Substitutions in a minibinder designed against an ArsR family regulator

The target was an ArsR family transcriptional regulator from Thermodesulfobacteriota.

Target sequence: MDNDHLQRAAFLAKSLSDGNRLRILLLISASKKSVSAIVEALDLSQPLVSHHLKELKRSLLVKVEREGPFIYYELADTRILDVLRTLGEVATDLLSTRRTF

Starting binder sequence: MLSKRERAKIDFRAFKERVEAYIRRNASRSEAERKKNRRIILLASEFDQGMDEVDEENAAEYSVESIEYILRKLFQ

Co-folded model of the target and the binder:
Amino acid sequence: MDNDHLQRAAFLAKSLSDGNRLRILLLISASKKSVSAIVEALDLSQPLVSHHLKELKRSLLVKVEREGPFIYYELADTRILDVLRTLGEVATDLLSTRRTF
Amino acid sequence: MLSKRERAKIDFRAFKERVEAYIRRNASRSEAERKKNRRIILLASEFDQGMDEVDEENAAEYSVESIEYILRKLFQ
């Protein structure tokens, strides 16, 4: 893995560092969704959802489809779901070694 | 100097404000009408945000298309 590959991975990882962005990625994985559908499904404000969609678009994780005045968001590459699953499994395993009183 | 997108956003937001005022003046008719009006307000906000997703050259056309859609729903 060369340095350019690592830099691209770091760029992508930065976009994944927000729980609401992860919730959006999982939600749109089943089907493309409008801002309003995401707002309703996740109970977030429209300005917050719009902000996160802008970040996800900048990171190339989502792509946009226009149908008249309607704008829909969908996953650009479904392999991100495998990345999220593995990341969650690792996090769960690491946290399970935590001791409680 | 305003970009084409910024000018289209200003024009659309002025339109959106007039729609909201119209709806307020005509509120409380029926539950169906109130539900339709809430949906129209949400669509207007969605289209305002959608302006960021179109190319600069298409911003005026998108604004017009969005206005036409809202008017059709409001007065259908």

All structures and changes in binding described here were computed by a model, and none was measured.

The first variant changed the binder from E to R at position 46, F to Y at 47, E to A at 65 and S to T at 66. It came out far behind in the prediction, with no reliable placement on the target. Originally, E46 had hydrogen-bonded to target S36, F47 had rested on target P69 and F70, and E65 had formed a salt bridge with target R66. Removing both acids may have been costly.

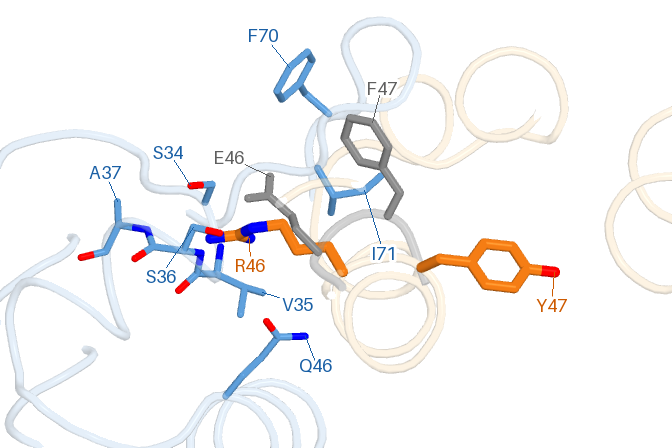
E to R at 46 and F to Y at 47, overlaid on the earlier pose near target S36 and F70, with old side chains gray, new ones orange and target residues blue. Throughout, dashed lines are the polar contacts of just the one model drawn; the description keeps to bonds found in a majority of the models.

Substituting E to Y at position 20, S to R at 28, D to L at 52 and E to D at 53 was predicted to be severely damaging, and left the binding mode uncertain. Of the replaced residues, only E53 had made steady contact, pairing with target K57 and hydrogen-bonding to target Y73. The shorter aspartate may not have reached them.

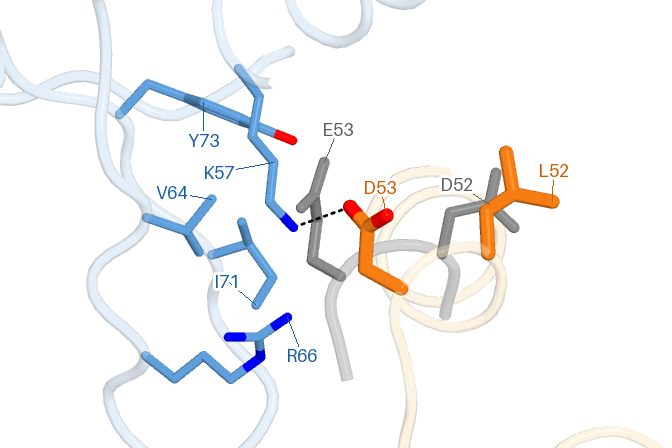
E to D at 53 and D to L at 52, with target K57, I71 and Y73.

A variant with L to M at position 42, Q to F at 49, D to L at 52 and V to E at 64 fell far behind in the prediction and yielded no dependable complex. The original residues had at most grazed the target, so their contacts did not explain the result.

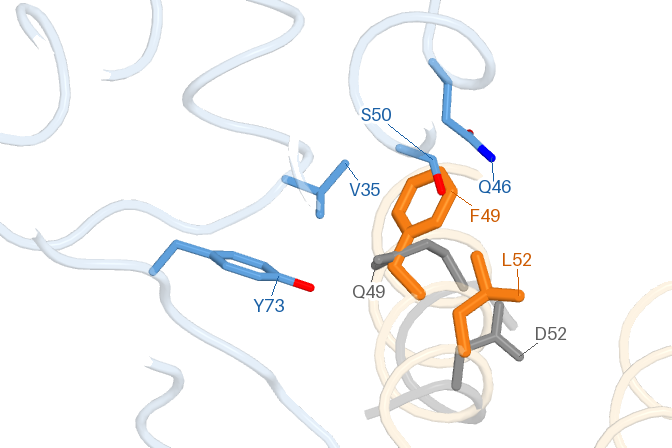
Q to F at 49 and D to L at 52, with target V35, Q46 and S50.

G to N at position 50, together with S to A at 66, was predicted to be advantageous, and the variant became the working design. In the binder's second helix, G50 had scarcely reached target I71, whereas N50 lay against it and hydrogen-bonded to the backbone of target P69. Position 66 remained peripheral, so the amide was the likelier source of the gain.

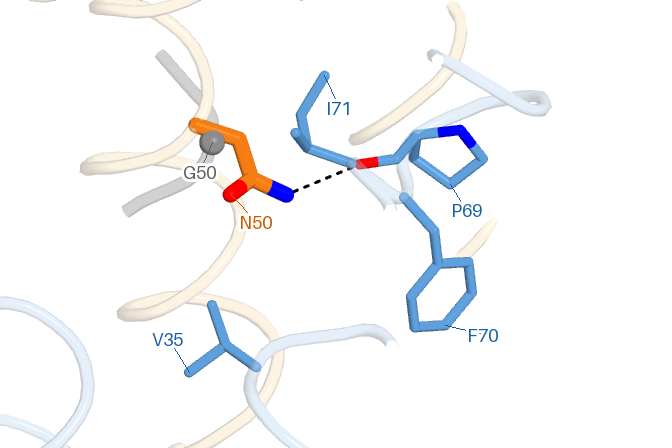
G to N at 50, with target P69, F70 and I71.

With E to S at position 46 and F to V at 47, the next variant came out behind the working design in the prediction. Binder S46 still touched target V35 but lacked the glutamate's hydrogen bonds to target S36, while V47 lost the ring's contact with target P69 and F70. Both replacements were probably too short, and a new salt bridge from binder R39 to target E40 did not compensate.

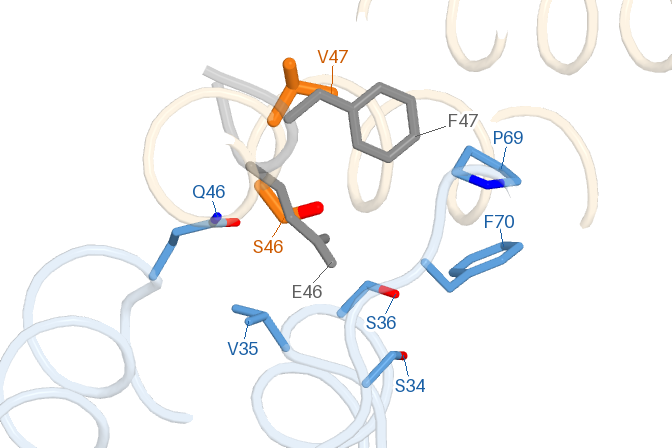
E to S at 46 and F to V at 47, with target V35, S36, P69 and F70.

L to E at position 42 and E to M at 46 were together predicted to be damaging. The hydrogen bond from the binder's backbone at 42 to target Q46 disappeared. M46, lacking a carboxylate to accept hydrogen bonds from target S36, lay on target F70 instead. Binder E53 also traded target K57 for other partners, suggesting a shifted helix.

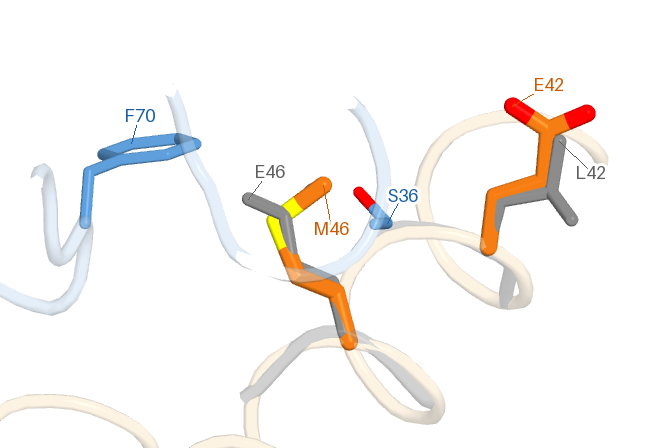
E to M at 46 and L to E at 42, with target S36 and F70 and the old binder overlaid on the new pose.

A variant combining R to K at position 7, S to N at 45, N to E at 58 and Y to M at 62 came out ahead in the prediction and became the working design. In the third helix, E58 formed a salt bridge with target R66, which N58 had only brushed. M62 gave up the tyrosine's hydrogen bond to the target P69 backbone, but kept contact with target R66 and P69 and also reached I71. The added charge and the flexible nonpolar chain were both plausible contributors, as positions 7 and 45 made little or no contact.

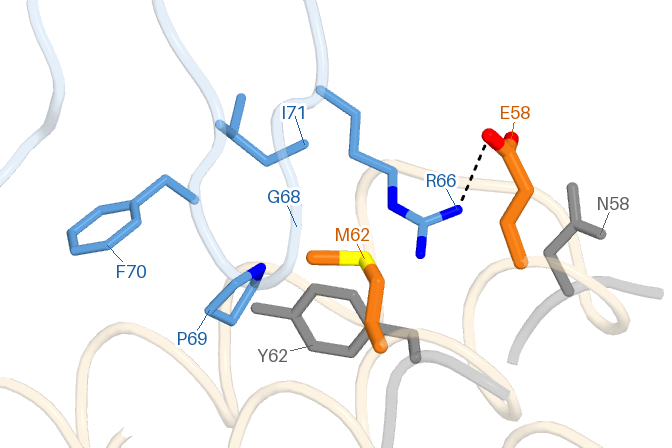
Y to M at 62 and N to E at 58, with target R66, P69 and I71.

L to A at position 42 with E to Q at 53 came out behind in the prediction. A42 retained the backbone hydrogen bond to target Q46. Q53 stayed against target I71, but the salt bridge to target K57 became a neutral hydrogen bond. That weaker pairing or the smaller side chain at 42 could have been responsible.

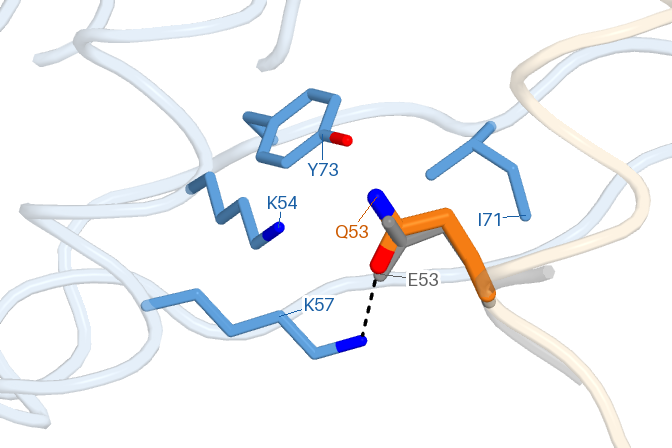
E to Q at 53, with target K57 and I71.

Changing F to L at position 47, N to S at 50, E to L at 58 and A to E at 66 was predicted to be highly damaging, and no trustworthy pose emerged. The variant lacked the ring that had covered target P69 and F70, the amide that had bonded to the P69 backbone and an acid that had paired with target R66. These losses could not be separated.

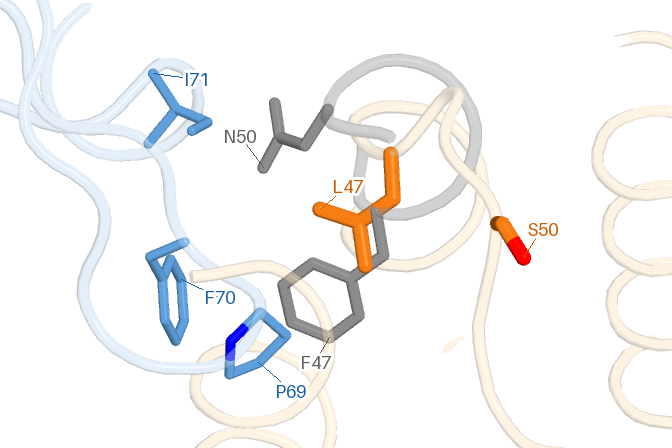
N to S at 50 and F to L at 47, overlaid on the earlier pose beside target P69, F70 and I71.

N to D at position 50 and M to Y at 62 put the binder far behind in the prediction. Aspartate cannot donate a hydrogen bond as asparagine does, and D50 exchanged the target P69 backbone for target Y73. Y62 regained its bond to P69 but lacked the methionine's contact with target I71, and binder E61 lost its salt bridge to target R66. Tyrosine had been accommodated in earlier designs, so D50 may have accounted for much of the loss.

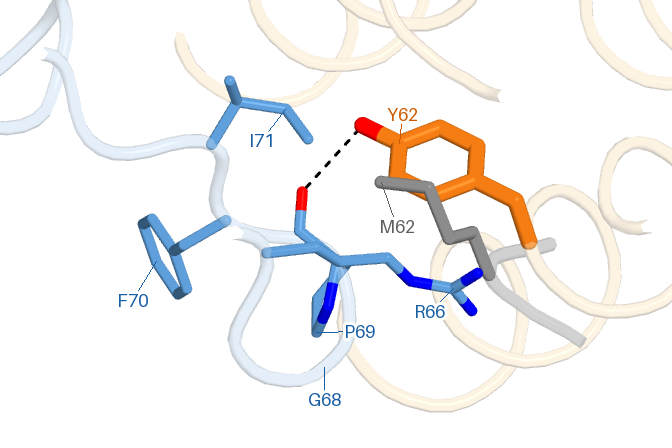
M to Y at 62, with target R66, P69 and I71.

The variant carrying R to Y at position 39, Q to W at 49, V to Q at 54 and E to Q at 58 was predicted to be strongly damaging. Salt bridges from binder R39 to target E40 and from binder E58 to target R66 both vanished. W49 leaned on target S50 without the glutamine's hydrogen bond, and position 54 stayed marginal. Bulk apparently did not make up for the lost polar interactions.

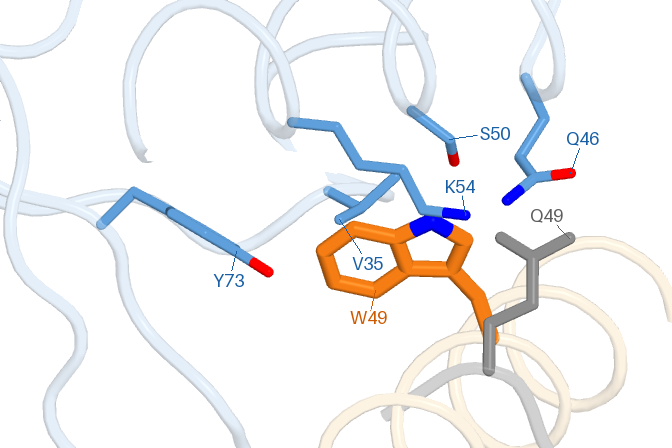
Q to W at 49, with target Q46, S50 and K54.

R to M at position 39, F to Y at 47, E to R at 58 and M to Y at 62 came out far behind in the prediction, without a credible docking arrangement. The charges that had paired with target E40 and R66 were again removed, and an arginine at binder position 58 would be expected to repel R66.

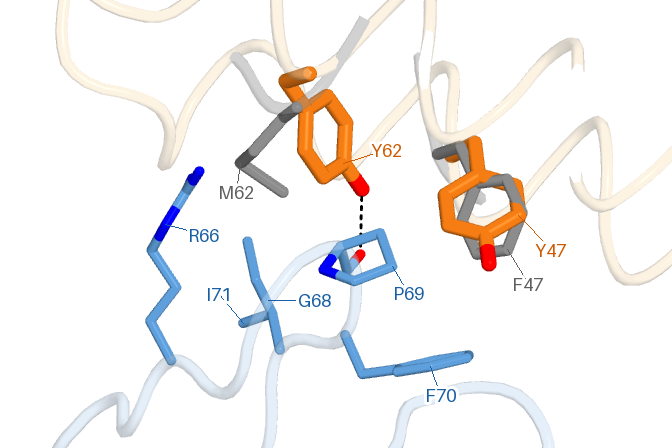
M to Y at 62 and F to Y at 47, with target R66, P69, F70 and I71.

Substituting L to V at position 43 and E to F at 46 was predicted to be very damaging, and the model could not place the binder with confidence. L43 had rested on target F70, which valine may have been too short to reach. Phenylalanine could not reproduce the hydrogen bonds from E46 to target S36.

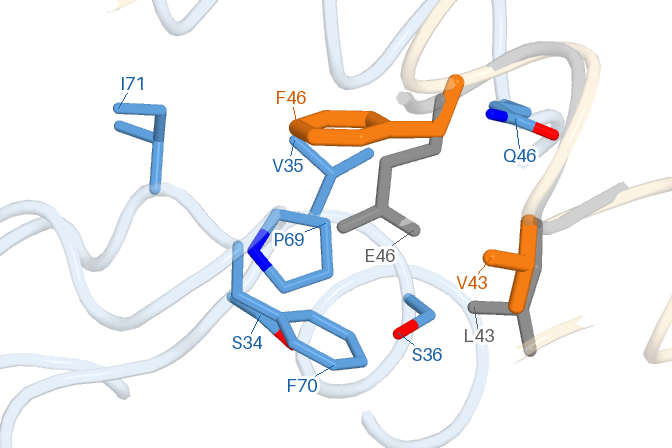
E to F at 46 and L to V at 43, overlaid on the earlier pose near target S36 and F70.

With E to N at position 53 and E to L at 65, the binder fell far behind in the prediction. N53 hydrogen-bonded to target Y73 and, through its backbone, to target K57, but lost the K57 salt bridge and contact with target I71. L65 touched target G68 while giving up R66 and P69. Lost packing and lost charge probably both mattered.

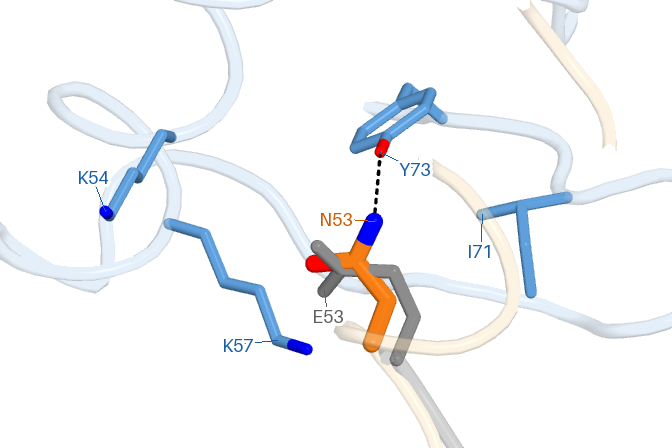
E to N at 53, with target K57, I71 and Y73.

Q to E at position 49 and E to L at 53 were predicted to be advantageous, and the variant became the working design. E49 kept the hydrogen bond to target S50. L53 gave up the salt bridge and instead nestled against target K57 and I71, while binder L42 gained packing on target Q46. A charge at 53 was thus dispensable here, perhaps because leucine suited the isoleucine and the lysine's hydrocarbon stem, although E49 may also have contributed.

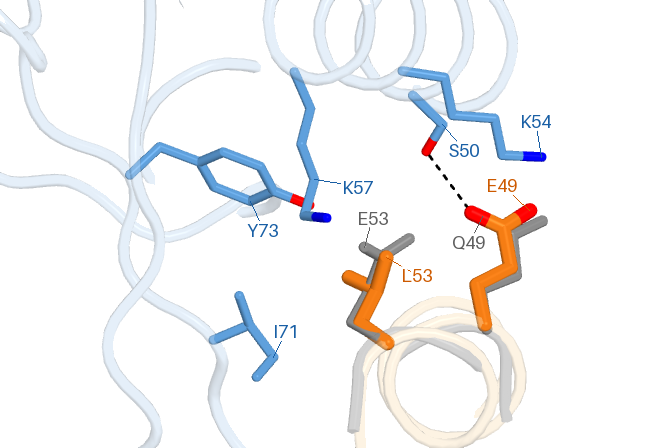
E to L at 53 and Q to E at 49, with target S50, K57 and I71.

E to Q at position 49 with L to A at 53 was predicted to be severely damaging. A53 made a backbone hydrogen bond to target K57 but no longer packed against it or I71. Q49 lost steady contact with the target, and binder L42 stopped packing on target Q46. Since Q49 had served in earlier working designs, the small alanine was the likelier cause.

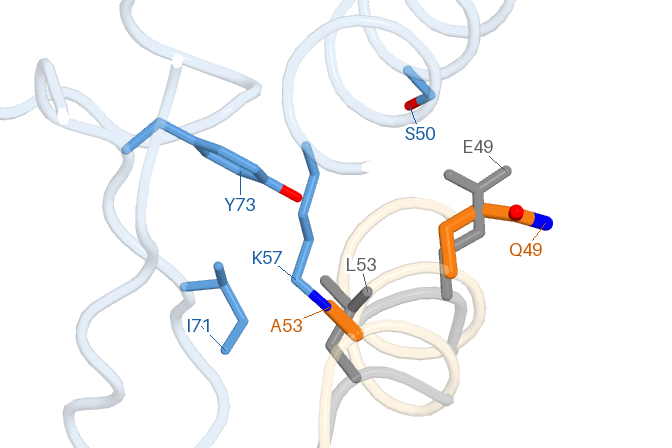
L to A at 53 and E to Q at 49, with target S50, K57 and I71.

The best design overall was the variant that introduced E49 and L53, and it also carried K7, N45, N50, E58, M62 and A66. It came out far ahead of the starting binder in the prediction, with a confidently modelled interface.

Final binder sequence: MLSKREKAKIDFRAFKERVEAYIRRNASRSEAERKKNRRIILLANEFDENMDLVDEEEAAEMSVEAIEYILRKLFQ

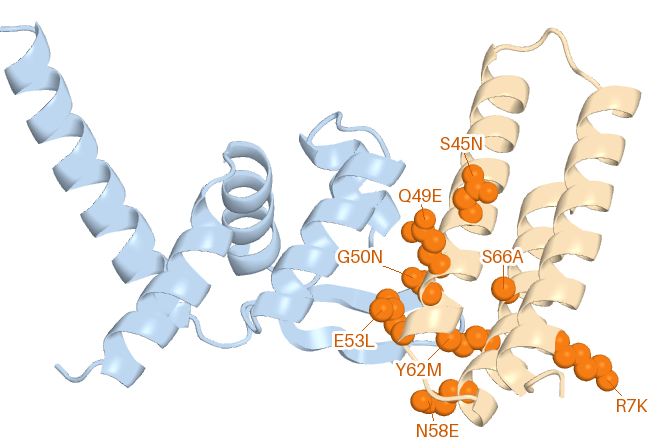
The final complex, with the target pale blue, the binder pale orange and side chains that differ from the start as orange spheres.

Although no substitution was tested alone, the predictions favored nonpolar cover for target P69, F70 and I71, supplied by binder L43, F47, M62 and Y69, with an amide at binder position 50 bonding to the P69 backbone. They favored glutamates at binder positions 58, 61 and 65 around target R66, and at 46 against target V35 and S36. The best design also placed leucine at 53 against target K57 and I71, a hydrogen-bonding glutamate at 49 beside target S50, and leucine at 42 beside target Q46. The predictions disfavored variants that replaced E46 or F47, put aspartate or serine at 50, placed aspartate, asparagine, glutamine or alanine at 53, or removed or reversed the negative charges facing target R66.